Tuning a minibinder against a bacterial DUF4160 protein

The target is a bacterial DUF4160 domain-containing protein: MAFNLKLPSLLAKMRWKVKIRDKERVEDPHFTIIRGTTTWRVGLRDGRFLDSGSWKDMPEDLRTVVQANLGRLRAAWDRMYPHNPVSGGEAGQDD

The starting design is an 82-residue minibinder: SIFREKITDKDIEEVLSALKKNKGKKSFEEIVDYQVDYLLEDLLGFSEESSDYKYYWSAFENIDASSLEEKFKYFLSFLLNQ

Folding the sequences together gives this model.
């Protein structure tokens, strides 16, 4: 897995993780919240869960850390997927 | 086995249950990425950068099995005999 967001030690000890896979091809920009064997995909554009789950299921500390680090998560996605960036691709290219 | 203290029967059931819950909902590559990482990092305590993590990941990839569930069963047996 290509990018790992460092979490505060309490969240890490409780087995929470936030990652971006390096193998996404056709998916909308997203990151994955992981707890044990459970994963949730969350959209980088709007912060909405792509499948099951909601922010009500997450520790408040985790939501706060993710919100504080959205810029880093978006930058990591754009580095790994330069042809599918969070901003929707070719914005700002000359015509 | 040095890993028996770190991988319980309940952990095994949770991994196999996660495979079933995600079947048809996530690609095999995505399921493998998260569930092998869970076994190696969360349960066994290997960091992604360590030689042990890379060794056991490669061992998983080299298991020849007819289904993802059987591949994980063989891998778990392998780990528990370490």
């Amino acid at each position: 897995m290509a990018f790992n967001l460092k979490l505060p030690s309490l969240l890490a000890k409780m087995r929470w993780k936030v990652k971006i896979r390096d193998k996404e091809r056709v998916e909308d920009p997203h990151f994955t919240i992981i707890r044990g064997t459970t994963t949730w995909r969350v959209g980088l554009r709007d912060g909405r869960f792509l499948d099951s789950g909601s922010w009500k299921d997450m520790p408040e500390d985790l939501r706060t850390v993710v919100q504080a680090n959205l810029g880093r998560l978006r930058a990591a996605w754009d580095r790994m997927y330069p042809h599918n960036p969070v901003s929707g691709g070719e914005a700002g290219q000359d015509d | 086995s040095i890993f028996r203290e770190k991988i319980t029967d309940k952990d095994i059931e949770e991994v196999l249950s996660a495979l079933k819950k995600n079947k048809g909902k996530k690609s095999f590559e995505e399921i493998v990425d998260y569930q092998v990482d869970y076994l190696l990092e969360d349960l066994l305590g290997f960091s992604e950068e360590s030689s042990d993590y890379k060794y056991y990941w490669s061992a998983f990839e080299n298991i020849d099995a007819s289904s993802l569930e059987e591949k994980f069963k063989y891998f778990l047996s392998f780990l528990l005999n370490q």

The site is a set of target strands and their neighboring loops. One part is positively charged, with Lys17, Lys19, Arg21 and Lys23, and the other is uncharged, with Thr32, Ile34, Gly36, Thr37 and Thr39. The binder lays its second helix across both.

Every structure and binding change here is computed, by a model that judges predicted interfaces, and none is measured. Each step mutates the current lead, the best design so far, and its mutations are kept only if the prediction improves.

In step 1, E14D/A18K/Y38R leaves the binder's predicted hold on the target about as it was. Arg38 rests against the target's Gly36 and Thr37 as the tyrosine did, although it sits near the like charge of Arg15. Lys18 adds a hydrogen bond to target Thr38, and position 14 stays peripheral. The changes may be individually small or may cancel out. The starting design remains the lead.

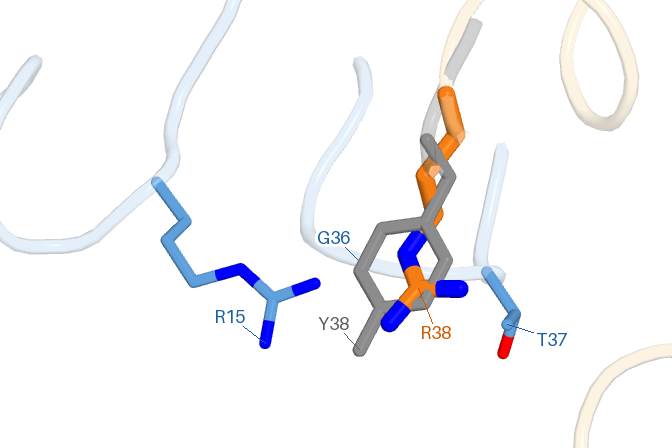
Y38R beside target Arg15, Gly36 and Thr37, with the old side chain in gray, the new one in orange and target residues in blue. The close-ups each come from a single predicted structure, whose polar contacts are dashed; the text counts only contacts that most of the models share.

In step 2, E30D/Q35V appears inconsequential for predicted binding. Asp30 gains a salt bridge to target Arg21 but lies near the target's acidic Glu27, while Val35 gives up glutamine's hydrogen bond to the backbone of target Thr37. That bond seems dispensable, at least in this pairing.

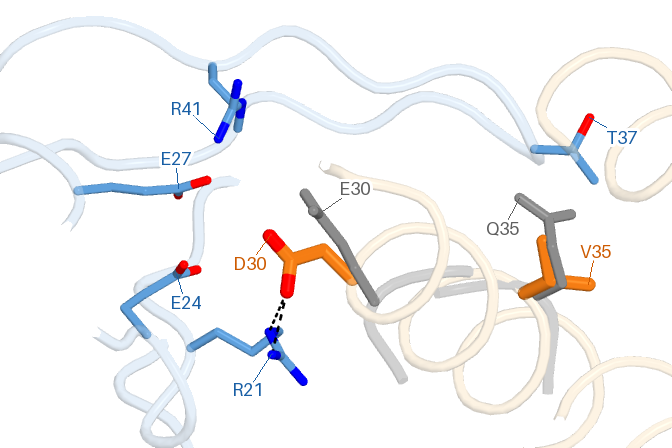
E30D and Q35V with target Arg21, Glu24, Glu27, Thr37 and Arg41.

Step 3 sets E14R/Y34A/L43E against the current lead, and the computed advantage goes to the lead by a wide margin. The variant cannot be placed reliably on the target. Glu14 and Leu43 had little or no contact, whereas Tyr34 nestled against the target's Arg21, Thr32, Ile34 and Thr39. Losing that ring is the likeliest cause, though it is not tested alone.

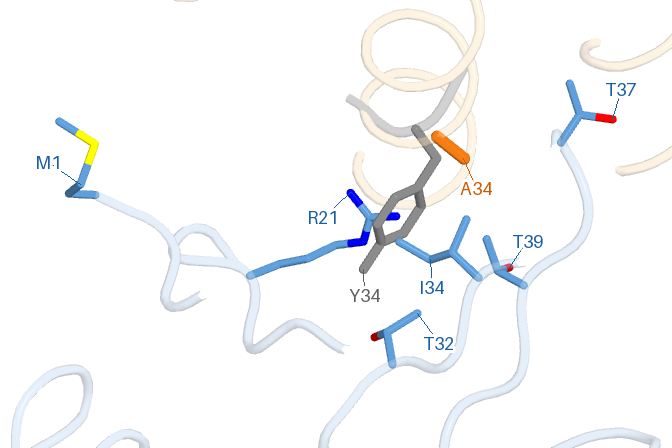
Y34A among target Arg21, Thr32, Ile34 and Thr39.

Introducing Y34R/Y38Q/L43R in step 4 is expected to lower binding sharply. No trustworthy complex emerges, so the new contacts are unknown. Both tyrosines covered the uncharged patch, and flexible polar side chains may cover it poorly. The added positive charge is also a doubtful match for a basic site.

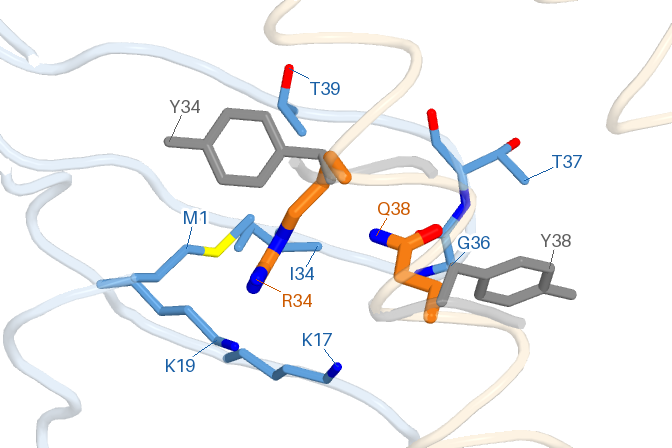
Y34R and Y38Q, laid onto the earlier design's pose, near target Lys17, Lys19, Ile34, Gly36, Thr37 and Thr39.

In step 5, the A18W/D33E/L43F variant seems, in the model, to bind far less strongly than the current lead. Ala18 had fitted against target Thr37, and Asp33 had paired with target Arg21 and Lys23. The bulky aromatics might crowd the interface or disturb the binder's own packing, but without a dependable structure this is a guess.

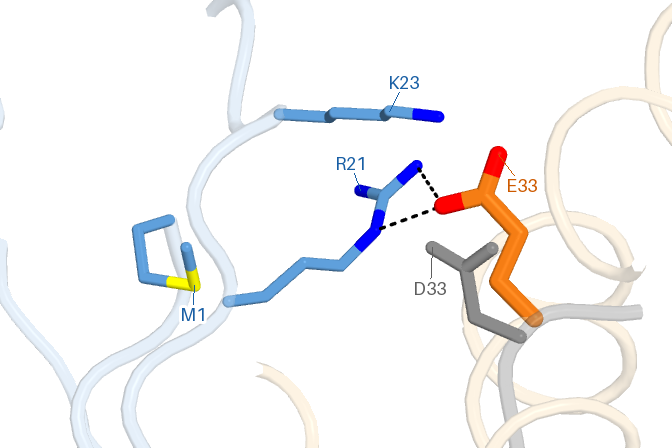
D33E with target Met1, Arg21 and Lys23.

The modeled complex in step 6 suggests that K26H/E30V/E41K greatly loosens binding. Glu41 formed salt bridges with target Lys17 and Lys19, and Lys41 instead puts a positive charge beside Lys19. His26 drops the hydrogen bond to target Thr39, while Val30 still touches target Arg21. The binder's Asp33 and Asp37 also lose their links to Lys23 and Lys17, respectively. Charge reversal is a plausible main cause.

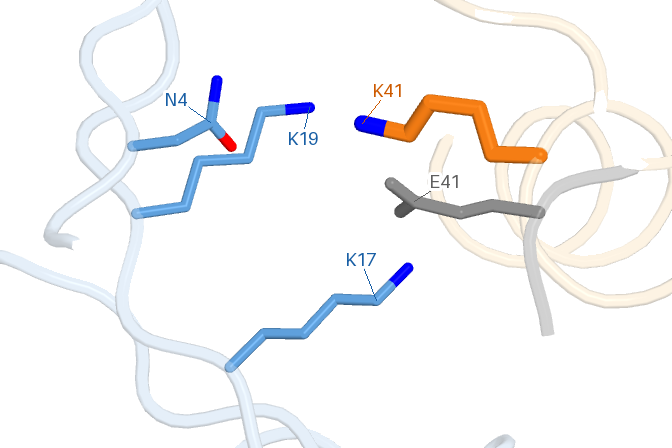
E41K with target Asn4, Lys17 and Lys19.

In step 7, V15R/D33S/Y38F leaves the predicted grip far looser, with no reliable placement on the target. Ser33 lacks the charge that paired with target Arg21 and Lys23, Phe38 keeps the ring without its hydroxyl, and Arg15 replaces a binder valine that only grazed the target. Either the lost acid or disturbed packing within the binder could be responsible.

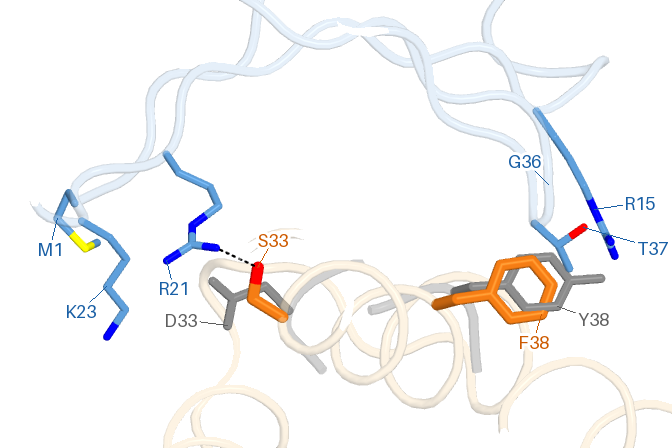
Y38F and D33S with target Arg15, Arg21, Lys23, Gly36 and Thr37.

In step 8, E30Q/Y34N/D37R appears detrimental to modeled binding. The binder shifts, leaving Gln30 with only glancing contacts. Asn34 hydrogen-bonds to target Arg21 and Thr39 but loses most of the ring's packing. Arg37 abandons target Lys17 and Lys19 for Asp22 and sits near the like charge of Arg21, while the binder's Asp33 loses its salt bridges. The new polar contacts apparently do not repay these losses.

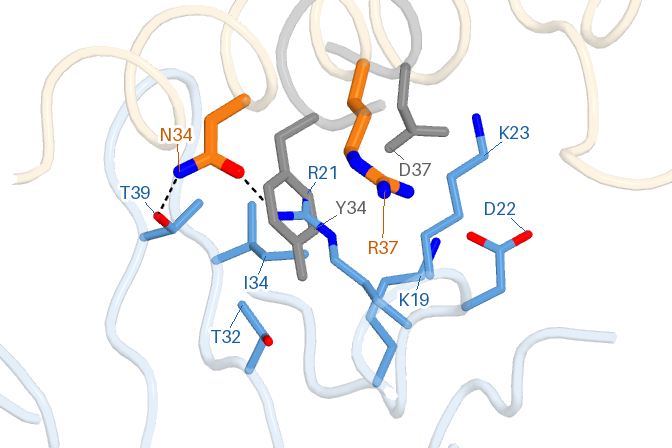
Y34N and D37R with target Lys19, Arg21, Asp22, Thr32, Ile34 and Thr39.

Step 9 compares D37N/Y38R with the current lead, and the prediction heavily favors the lead. The variant's position on the target is uncertain. Since Arg38 was tolerated in step 1, suspicion falls on Asn37, which keeps aspartate's shape but lacks the charge that attracts target Lys17 and Lys19. The mutations may also compound each other, as both make the binder less negative.

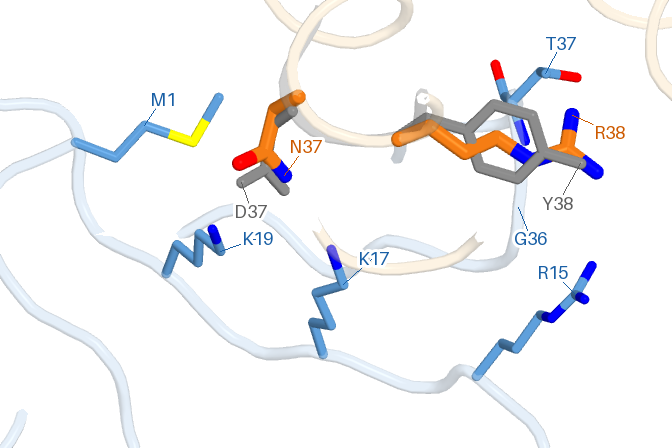
Y38R and D37N, laid onto the earlier design's pose, near target Arg15, Lys17, Lys19, Gly36 and Thr37.

Introducing D11N/D52K/A65G in step 10 is predicted to raise binding. None of these positions touches the target consistently, before or after, so the contacts do not explain the gain. All three mutations carry forward in the new lead.

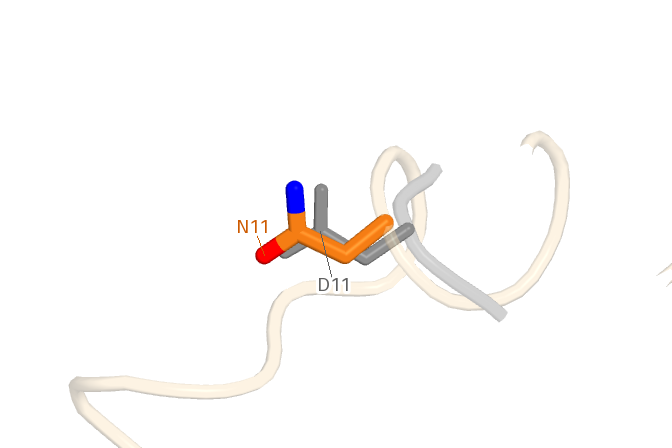
D11N, with no target residue close enough to be drawn.

In step 11, the D33E/E48D variant seems to bind more strongly than the current lead in the model. The longer Glu33 retains the salt bridges to target Arg21 and Lys23, and the shorter Asp48 retains the hydrogen bond to target Asn4 and the salt bridge to Lys19. Nearby, the binder's Glu29 picks up Arg21 and its Ser27 meets Arg41, although its Tyr34 loses a hydrogen bond to Thr32 and its Glu30 approaches the acidic Glu24. Adjusting length while keeping charge may improve the overall fit. Both mutations are kept.

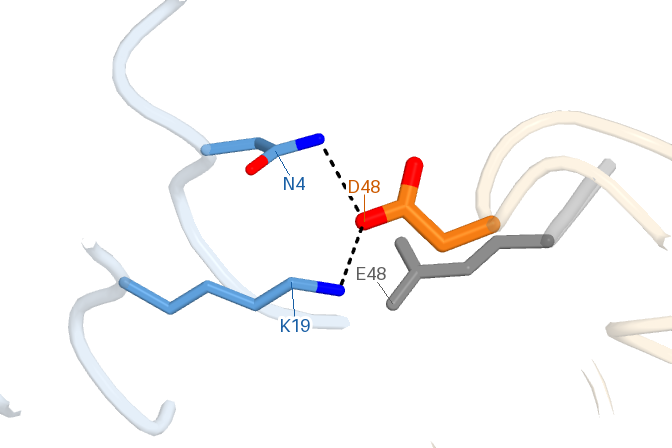
E48D with target Asn4 and Lys19.

The modeled complex in step 12 suggests that A18F/E33F/D48E loosens binding considerably. Phe33 lies against target Arg21 and Lys23 but cannot form salt bridges, Phe18 adds packing with target Thr37 and Thr38, and Glu48 keeps the same partners. The binder's Asp37 trades Lys17 for Arg21, which Glu29 loses. Extra aromatic contact appears a poor substitute for the original charge pairing.

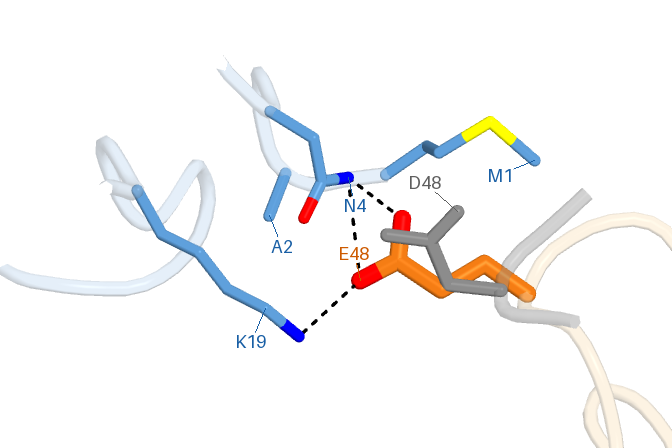
D48E with target Met1, Ala2, Asn4 and Lys19.

In step 13, V15T/E41G/D48Q leaves the computed hold much weaker. Gly41 loses the salt bridges to target Lys17 and Lys19 and may also destabilize its helix. Gln48 still hydrogen-bonds to target Asn4 but no longer pairs with Lys19, and Thr15 remains marginal. As in step 6, removing negative charge near these lysines probably matters.

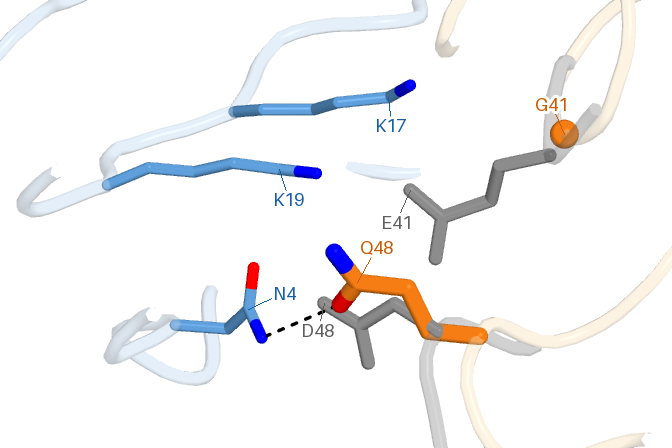
D48Q and E41G with target Asn4, Lys17 and Lys19.

In step 14, Y34H/D37Y/E41D appears highly detrimental to predicted binding. The binder shifts, and His34 keeps target Ile34 and Thr39 and finds new hydrogen bonds, but leaves Lys19 and Thr32. Tyr37 offers only a hydrogen bond to target Lys17, and the shorter Asp41 pairs with Lys17 alone. All three positions thus let go of Lys19, which may explain the loss.

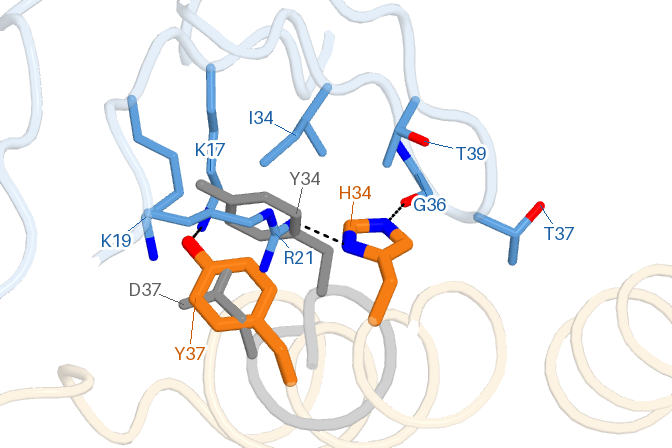
Y34H and D37Y with target Lys17, Lys19, Arg21, Ile34, Gly36, Thr37 and Thr39.

Step 15 pits I31Q/D37S/Y38M against the current lead, and the lead has a large predicted advantage. No convincing arrangement is found. Ser37 cannot reproduce the salt bridges to target Lys17 and Lys19, but removing the ring at position 38 and making position 31 polar could also contribute.

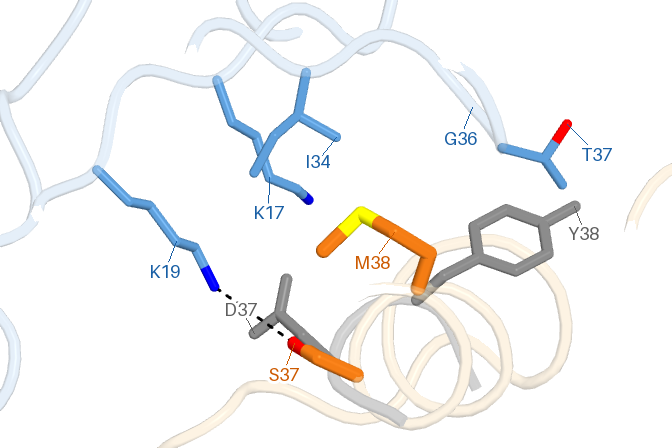
Y38M and D37S with target Lys17, Lys19, Ile34, Gly36 and Thr37.

Introducing Q35R/Y38F/D48E in step 16 is expected to lower binding steeply. The complex is too uncertain to show why. Gln35 and Tyr38 both sat against target Thr37, and Glu48 was compatible with earlier leads. Since valine was tolerated at position 35, arginine's bulk or charge is a better suspect than the lost backbone bond, though Phe38 may share the blame.

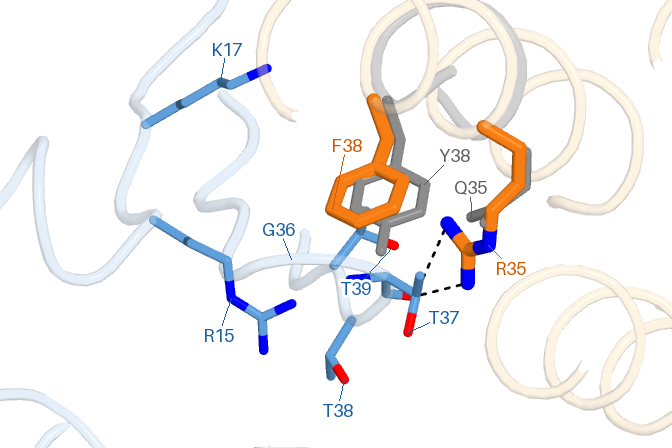
Y38F and Q35R with target Arg15, Lys17, Gly36, Thr37, Thr38 and Thr39.

In step 17, the E30S/E33D/N62S variant seems, by prediction, to bind more strongly than the current lead. Ser30 still touches target Arg21 and gives up hydrogen bonds to His30 and Thr32, but it also removes a negative charge near target Glu24, which may help. Asp33 pairs with Arg21 and no longer with Lys23, the binder's Glu29 switches to target Arg25, and Ser62 makes no lasting contact. No single mutation can be credited, and all three are kept.

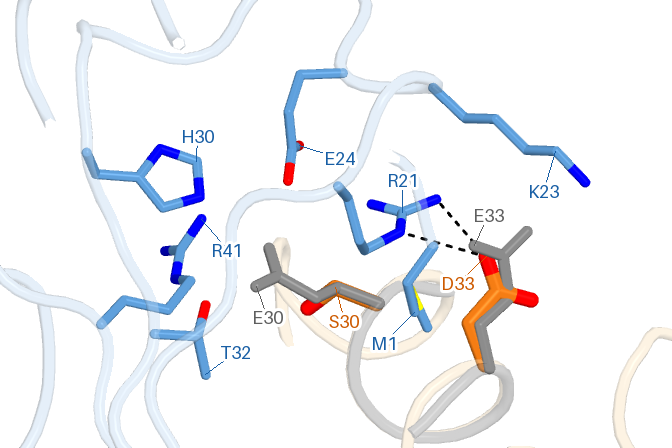
E30S and E33D with target Arg21, Lys23, Glu24, His30, Thr32 and Arg41.

The modeled complex in step 18 suggests that E14Q/E29A/D37E greatly loosens binding. Ala29 loses the salt bridge to target Arg25, while Gln14 stays at the fringe. Glu37 keeps its charge but pairs with target Lys19 and Arg21 instead of Lys17 and Lys19, and the binder's Tyr34 comes away from Lys19. Length may matter at position 37, although its effect cannot be separated from the loss of Glu29.

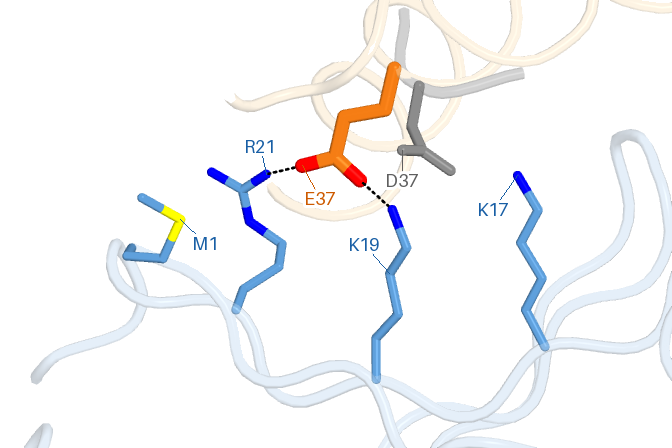
D37E with target Met1, Lys17, Lys19 and Arg21.

The best design overall is the lead from step 17: SIFREKITDKNIEEVLSALKKNKGKKSFESIVDYQVDYLLEDLLGFSDESSKYKYYWSAFESIDGSSLEEKFKYFLSFLLNQ

It carries D11N/E30S/E48D/D52K/N62S/A65G, with position 33 back at its original aspartate. It is predicted to bind far better than the start, and its interface is modeled with confidence.

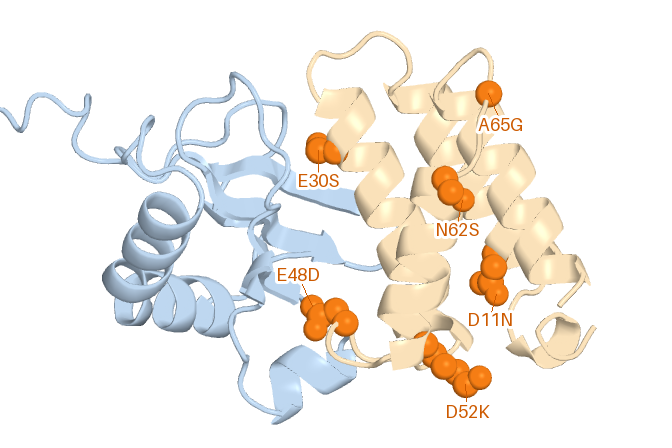
The final complex, with the target in pale blue, the binder in pale orange and side chains that differ from the start as orange spheres.

The predictions favor a binder that presents acids to the target's basic patch. Asp37 and Glu41 each pair with target Lys17 and Lys19, supported by Asp42 at Lys17 and Asp48 at Lys19. Position 33 suits an acid facing target Arg21, and both aspartate and glutamate appear in improved leads. The binder's Glu29 and Glu61 extend the pattern to Arg25 and Lys23.

Beside these charges, the predictions favor Tyr34, whose ring spans target Thr32, Ile34 and Thr39 and reaches Met1, Lys19 and Arg21. The binder's Gln35 and Tyr38 cover the target loop around Thr37, and each tolerates replacement in one combination but not in others. A small, neutral serine is a good fit at position 30, near the target's own acids.

The changes to avoid are replacing Tyr34, and neutralizing, reversing or even resizing Asp37 or Glu41. Every variant that does so has weaker predicted binding, although each carries other mutations too. The computed gains come with that core left intact and with changes around it or away from the interface.